The target is the bacterial Mu-like prophage protein gp36, or possibly one domain of it: MNYTIKQIEDAIILALAPVATSQGGVVKTLGSYEGQFEETVDAVNQSISICPAVLVTYLGSVFTPAGAPLFDRVLRFALLHASSNLKSETKRRQDGYALLDTTKALLNNKTLGLDITPLIIERESIVATSRKLTIFSAEYKTSFLEDAGAY

The starting design is a 66-residue helical minibinder: MTLLDEVVEFVDRLYDRGVTDFLDSYEIFKEEYGDREDKSEQSLKQLLYIARRIYGEQRGISFFDQ

The site on the target combines strands (Thr64 to Gly67, Leu70, Asp72 to Val74, Lys141, Ser143 to Leu145, Asp147) with loops (Met1, Asp115 to Pro118). All structures and binding effects here come from computation, not experiment. Every substitution is in the binder, which begins with no reliably modelled position on the target.

## Position 41

Is the Glu41Asp variant predicted to bind more strongly? Glu41 lies in helix 3, with no contacts we can yet assign.

No, it appears comparable. Shortening the side chain while keeping its charge leaves the binder's placement uncertain, and we keep the starting design.

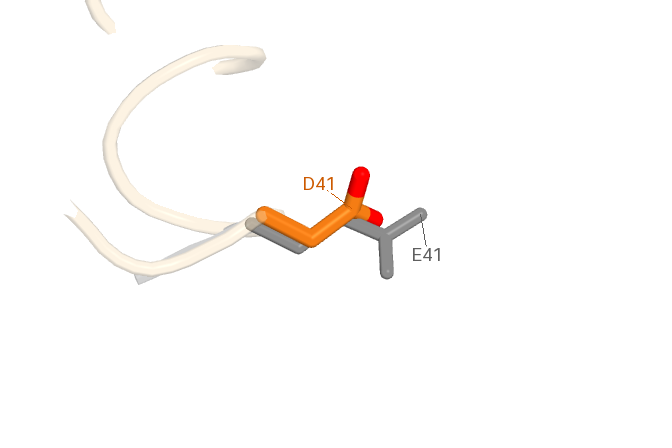
Glu41Asp, with no target residue near enough to draw; close-ups show old side chains in gray, new ones in orange and target residues in blue. Each close-up shows one of several predicted models, with close polar atoms joined by dashes; some don't hold up in repeat predictions, and the text doesn't count them.

## Position 53

What is your verdict on Arg53Glu: a help, a hindrance, or neither? Arg53, also in helix 3, has no known partner so far.

Neither, by prediction, so the start stays. With neither design reliably docked, this charge reversal says little about what the position needs.

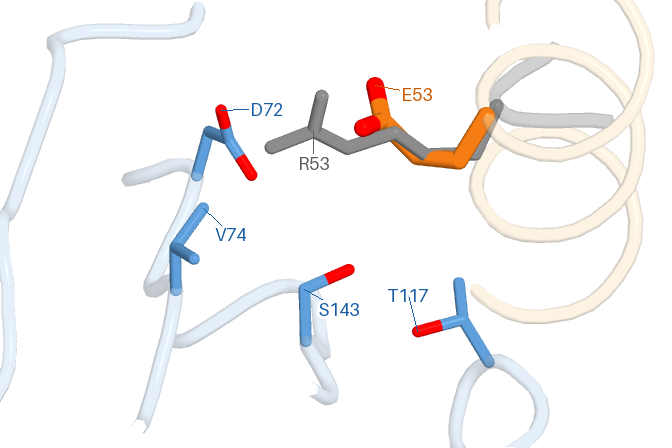
Arg53Glu with the target's Asp72, Val74, Thr117 and Ser143.

## Position 50

True or false: Ile50Ser would outperform the starting design in binding? Ile50 is a hydrophobic helix 3 residue whose contacts are still undefined.

False, it is predicted to underperform, and is dropped. Small, polar serine may remove useful hydrophobic surface, though there is no trustworthy complex to confirm that.

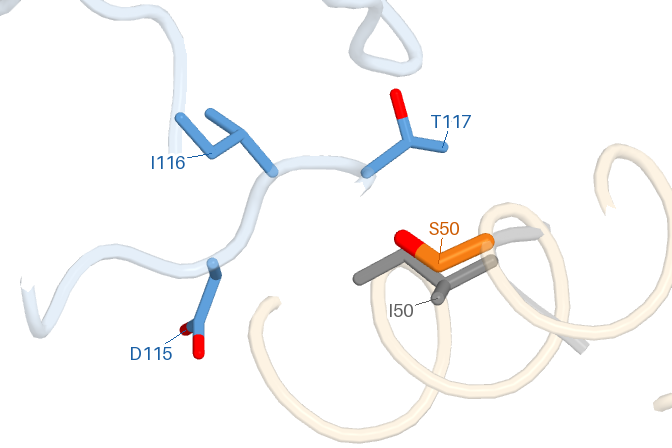
Ile50Ser with the target's Asp115, Ile116 and Thr117.

## Position 42

What happens to binding when the binder carries Gln42Arg? We cannot yet say what Gln42, in helix 3, touches.

Predicted binding stays about level. The added positive charge does not settle the binder's placement, and the starting design stands.

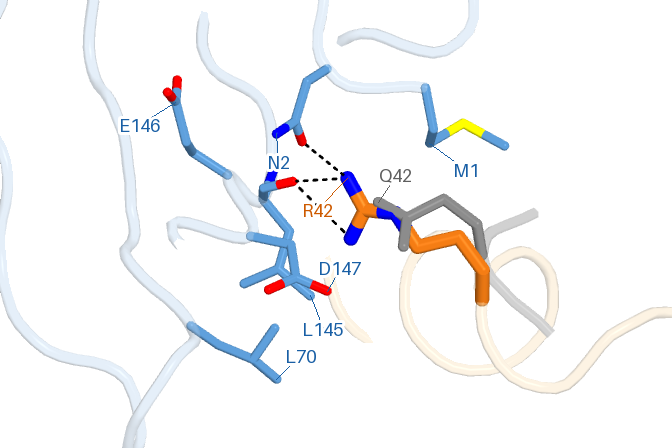
Gln42Arg with the target's Met1, Asn2, Leu70 and Leu145 to Asp147.

## Position 62

Consider Ser62Asp, at a loop residue near the binder's C-terminus with no assignable contacts. Does it raise, lower, or preserve binding?

It raises predicted binding, and this becomes the best design so far. The binder now docks in a defined way, so we can read its interface. Yet Asp62 makes no persistent contact with the target, leaving the gain unexplained.

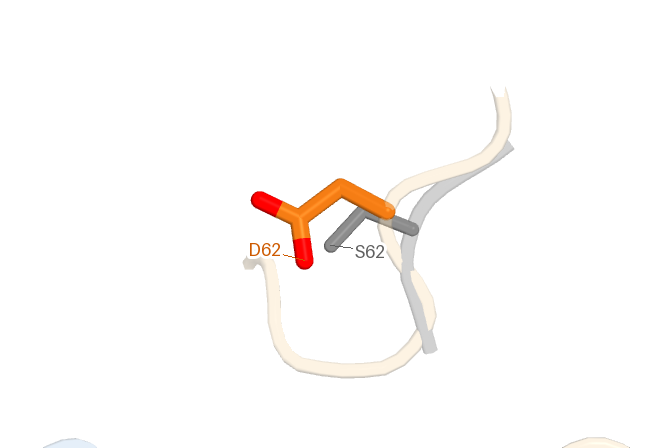
Ser62Asp, with no target residue near enough to draw.

## Positions 50 and 53

Should we expect Ile50Val + Arg53His to leave binding intact, or change it? Ile50 rests against the target's Asp115 and Ile116, while Arg53 forms a salt bridge with its Asp72 and leans on its Thr117.

Expect a large change for the worse. The defined docking is lost, and we discard the pair. Valine offers less hydrophobic surface, and histidine is shorter than arginine and mostly uncharged; either could be responsible.

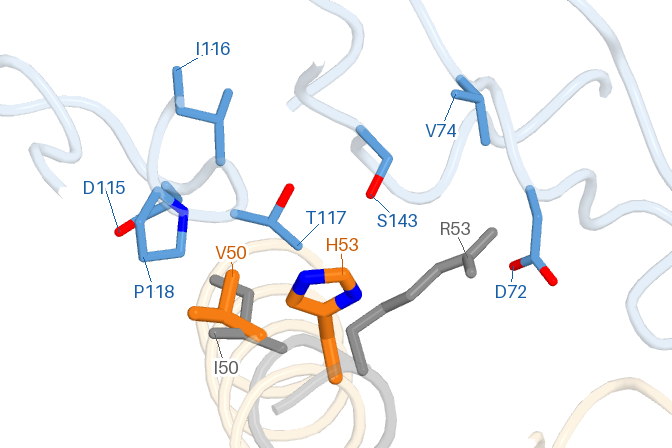
Ile50Val + Arg53His with the target's Asp72, Asp115 to Pro118 and Ser143.

## Positions 42 and 51

Is the Gln42Ser + Ala51Gly variant predicted to bind more strongly? Gln42 touches the target's Met1, while Ala51, further along helix 3, has no steady partner.

No, it appears comparable, and is not carried forward. Ser42 hydrogen-bonds to the backbone of the target's Met1, and Gly51 makes no lasting contact. One contact may simply replace another, or the two substitutions may offset each other.

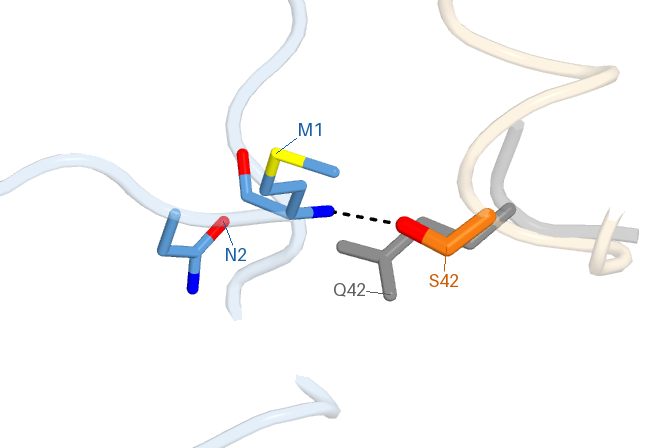
Gln42Ser with the target's Met1 and Asn2.

## Position 22

Is Phe22Arg a help, a hindrance, or neither? Phe22 reaches from helix 2 to lie against the target's Leu70 and Leu145.

A severe hindrance, as modelled, so Phe22 stays. The variant has no dependable placement. Two leucines make a good seat for an aromatic ring, and probably a poor one for a charge that needs water or a polar partner.

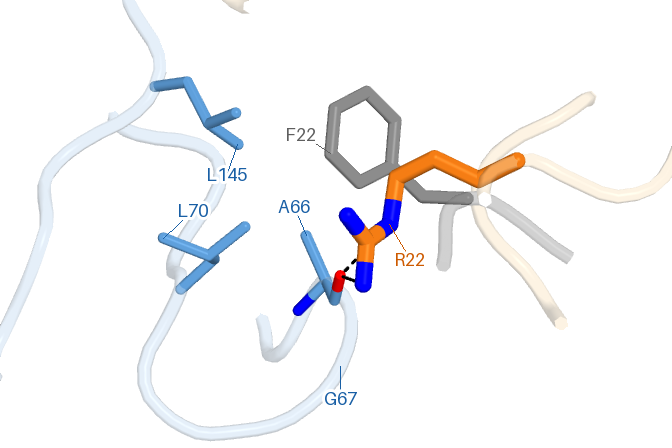
Phe22Arg with the target's Ala66, Gly67, Leu70 and Leu145.

## Position 53 again

True or false: Arg53Ala would outperform the best design so far? Arg53 pairs with the target's Asp72 and touches its Thr117.

False, it is predicted to bind more weakly and is set aside. The docking becomes uncertain, plausibly because alanine has neither the charge nor the reach for those partners. The earlier indifference to glutamate came in a design with no established salt bridge to lose.

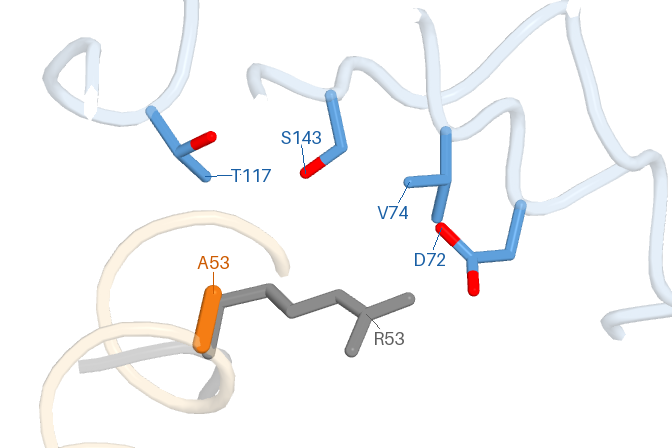
Arg53Ala with the target's Asp72, Val74, Thr117 and Ser143.

## Positions 49 and 66

What happens to binding with Tyr49Val + Gln66Tyr? Tyr49, in helix 3, hydrogen-bonds to the target's Asp72 and Ser143 and lies against both, along with Phe144 and Leu145. The binder's terminal Gln66 has no regular contact.

Predicted binding deteriorates sharply, the docking is lost, and neither substitution is kept. Valine lacks both ring and hydroxyl, making it the likelier cause, though the pair cannot prove that.

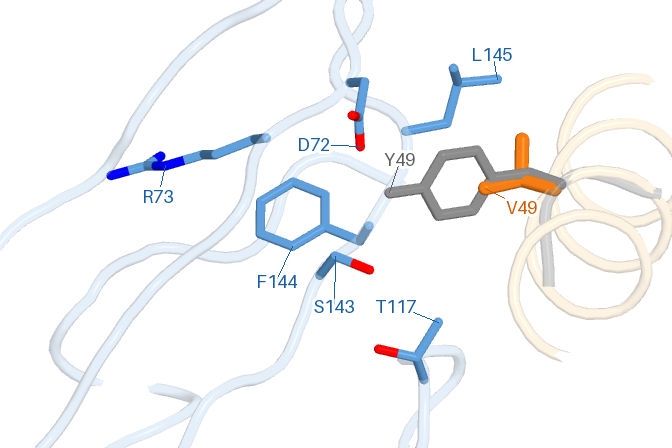
Tyr49Val, laid onto the earlier design's pose, with the target's Asp72, Thr117 and Ser143 to Leu145.

## Positions 22 and 49

Consider Phe22Ile + Tyr49Asn. Both original rings touch the target's Leu145, and Tyr49 also bonds to its Asp72 and Ser143. Does the pair raise, lower, or preserve binding?

It lowers predicted binding greatly and is rejected, with no clear docking left. Isoleucine is still hydrophobic and asparagine can still hydrogen-bond, but both may be too small to replace a ring. We cannot divide the blame.

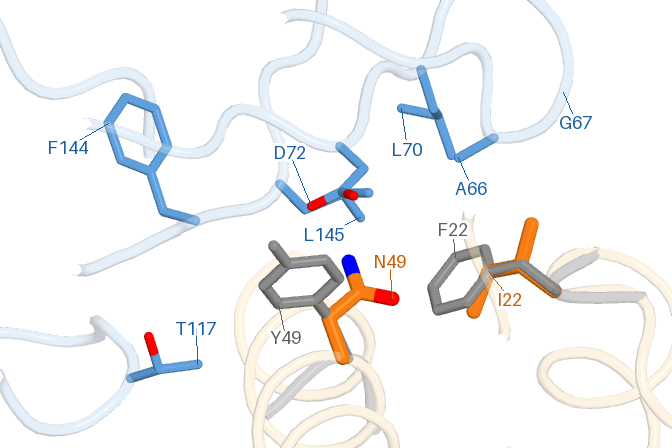
Phe22Ile + Tyr49Asn, laid onto the earlier design's pose, with the target's Leu70, Asp72, Phe144 and Leu145.

## Positions 46 and 50

Will Gln46Gly + Ile50Phe leave binding intact, or change it? Gln46, in helix 3, touches the target's Asp115 and Leu145 and hydrogen-bonds to the Leu145 backbone. Ile50 sits against the target's Asp115 and Ile116.

The prediction changes much for the worse, so both originals stay. The binder no longer docks reliably. Glycine removes a side chain and can loosen a helix, while phenylalanine may crowd the target's loop; either could contribute.

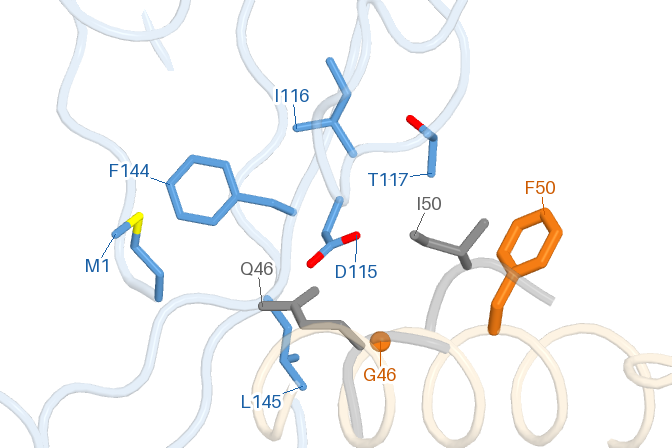
Gln46Gly + Ile50Phe with the target's Asp115, Ile116, Phe144 and Leu145.

## Positions 42 and 49

Is the Gln42Asn + Tyr49Phe variant predicted to bind more strongly? Gln42 meets the target's Met1, and Tyr49 hydrogen-bonds to its Asp72 and Ser143.

No, it appears to bind far more weakly, loses its placement and is dropped. Phenylalanine keeps the ring but lacks the hydroxyl. Since position 42 has tolerated other residues, that hydroxyl is the main suspect, although Asn42 is not cleared.

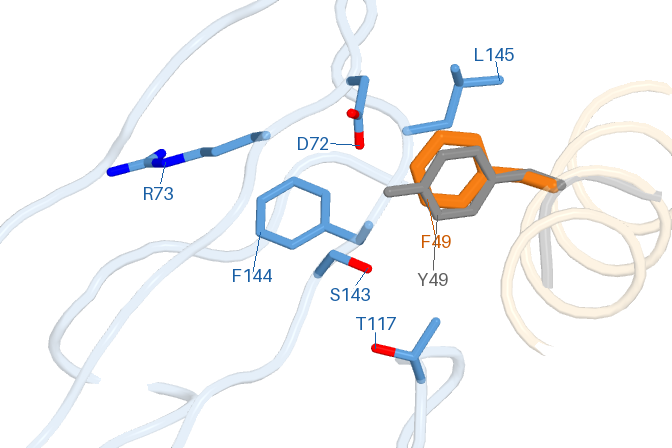
Tyr49Phe, laid onto the earlier design's pose, with the target's Asp72 and Ser143 to Leu145.

## Positions 23 and 49

How would you judge Leu23Tyr + Tyr49Lys: help, hindrance, or neither? Leu23, in helix 2, lies over the target's Gly67, while Tyr49 covers its Asp72 and Ser143 to Leu145.

A major hindrance in the prediction, and we keep neither. No convincing complex emerges. Lysine could in principle pair with the target's Asp72, but offers no flat ring, and Tyr23 may be too bulky. Their effects are not separated.

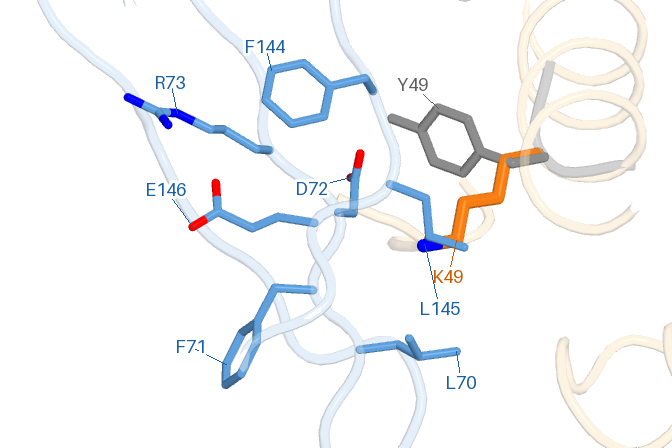
Tyr49Lys, laid onto the earlier design's pose, with the target's Leu70, Asp72, Phe144 and Leu145.

## Positions 22 and 57

True or false: Phe22Ile + Glu57Tyr would outperform the best design so far? Phe22 sits on the target's Leu70 and Leu145, and Glu57, in helix 3, forms a salt bridge with its Lys141.

False, it is predicted to fall far short and is discarded. The docking is again unresolved. A ring and a charge pair are removed together, so either loss, or both, may matter.

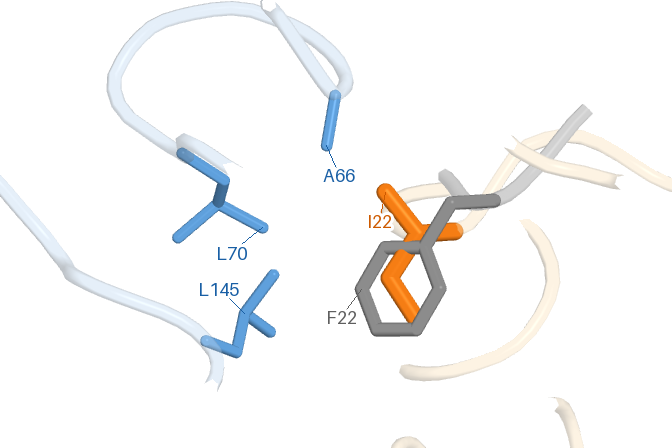
Phe22Ile with the target's Ala66, Leu70 and Leu145.

## Position 46

What happens to binding with Gln46Phe? Gln46 touches the target's Asp115 and hydrogen-bonds to the backbone of its Leu145.

Predicted binding deteriorates badly and the placement becomes uncertain, so Gln46 stays. Phenylalanine, like glycine earlier, has no side-chain group for that hydrogen bond. This suggests the position needs a polar tip that hydrophobic bulk cannot replace.

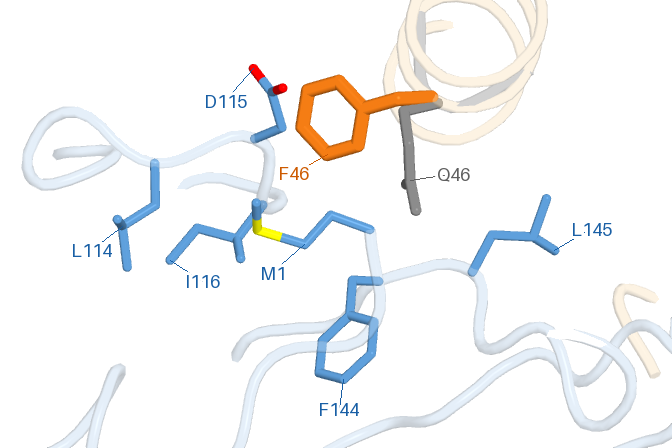
Gln46Phe, laid onto the earlier design's pose, with the target's Asp115, Ile116, Phe144 and Leu145.

## Another residue at 53

Consider Arg53Lys, where arginine bridges to the target's Asp72 and touches its Thr117. Does it raise, lower, or preserve binding?

It raises predicted binding greatly, giving a new best design so far. Lys53 keeps both contacts, and the binder's Tyr49 gains a hydrogen bond to the backbone of the target's Phe144. The slimmer lysine may let helix 3 settle better while retaining the charge that alanine and histidine fail to supply. The gain comes despite the binder's Asp62 now lying near the like-charged Asp72 of the target.

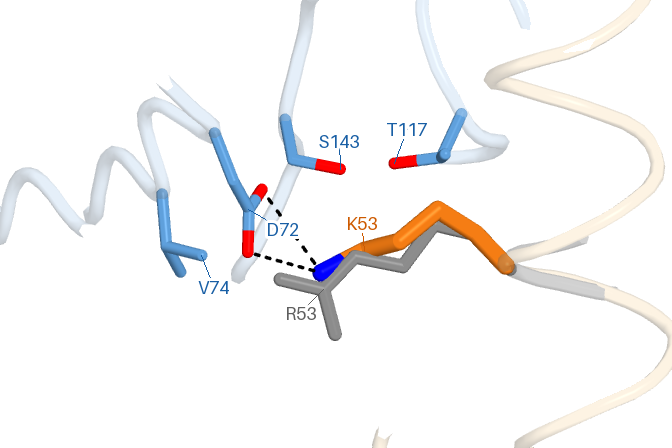
Arg53Lys with the target's Asp72, Val74, Thr117 and Ser143.

## Positions 38 and 52

Should we expect Asp38Asn + Arg52Met to leave binding intact, or change it? Neither Asp38, in a loop, nor Arg52, in helix 3, holds a steady contact with the target.

Expect a change for the better, and both are carried forward. The new residues make no lasting contacts either, and the binder's Phe64 stops touching the target's Thr64. The contacts do not explain the gain or show which substitution matters.

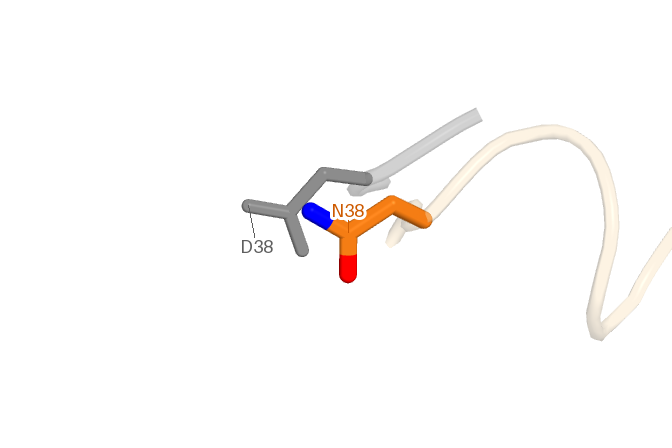
Asp38Asn, with no target residue near enough to draw.

## Positions 4 and 54

Is the Leu4Gln + Ile54Leu variant predicted to bind more strongly? Leu4, in helix 1, has no consistent target contact, while Ile54, in helix 3, rests on the target's Pro118.

Yes, it appears to, and both are kept. Leu54 still meets the target's Pro118, and Gln4 remains without a partner. Leucine generally suits helices better than isoleucine and may fit the proline better, but neither substitution can claim the credit alone.

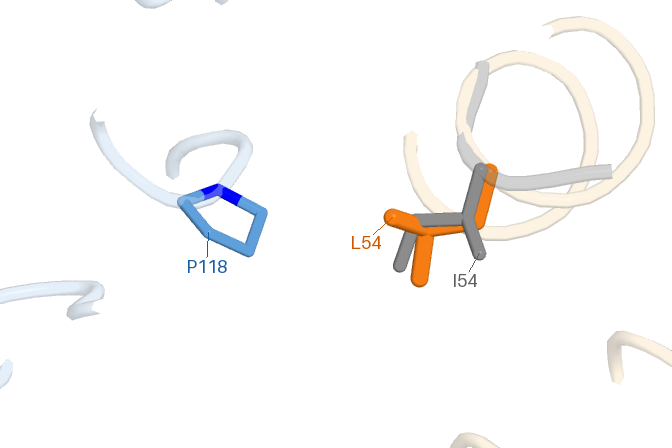
Ile54Leu with the target's Pro118.

## What the target wants

The best design overall carries Leu4Gln + Asp38Asn + Arg52Met + Arg53Lys + Ile54Leu + Ser62Asp. It has a confidently modelled interface and is predicted to bind far better than the start.

Its sequence is: MTLQDEVVEFVDRLYDRGVTDFLDSYEIFKEEYGDRENKSEQSLKQLLYIAMKLYGEQRGIDFFDQ

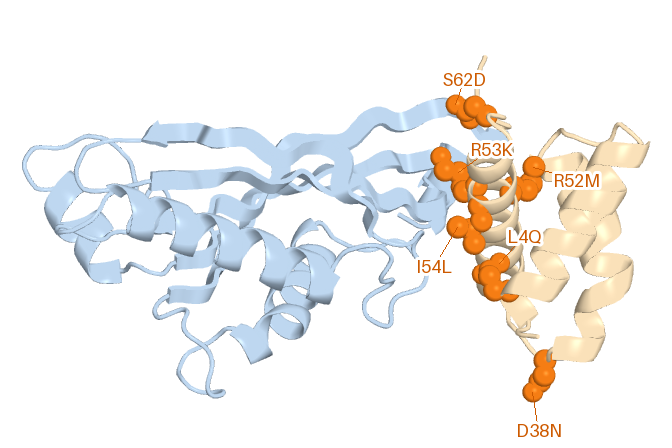
The final complex, with the target in pale blue, the binder in pale orange and side chains that differ from the start as orange spheres.

The predictions favor an interface carried mainly by helix 3. Single substitutions support lysine over arginine at 53 for the target's Asp72, a hydrogen-bonding glutamine at 46 for its Leu145 backbone, and a hydrophobic isoleucine at 50 against its Asp115 and Ile116. From helix 2, they support phenylalanine at 22 on the target's Leu70 and Leu145.

Tyrosine at 49 appears to need both ring and hydroxyl to engage the target's Asp72 and Ser143 to Leu145, although it is only ever replaced alongside another residue. Less firmly established are the binder's Leu23 on the target's Gly67, Leu54 on Pro118, Glu57 paired with Lys141, and Phe64 against Ala66 and Asp72. Aspartate at 62 is favored over serine for reasons the contacts do not reveal.

The predictions argue against a positive charge at 22, a hydrophobic ring at 46, a small polar residue at 50, giving up the tyrosine at 49, and removing the positive charge at 53 once its salt bridge has formed.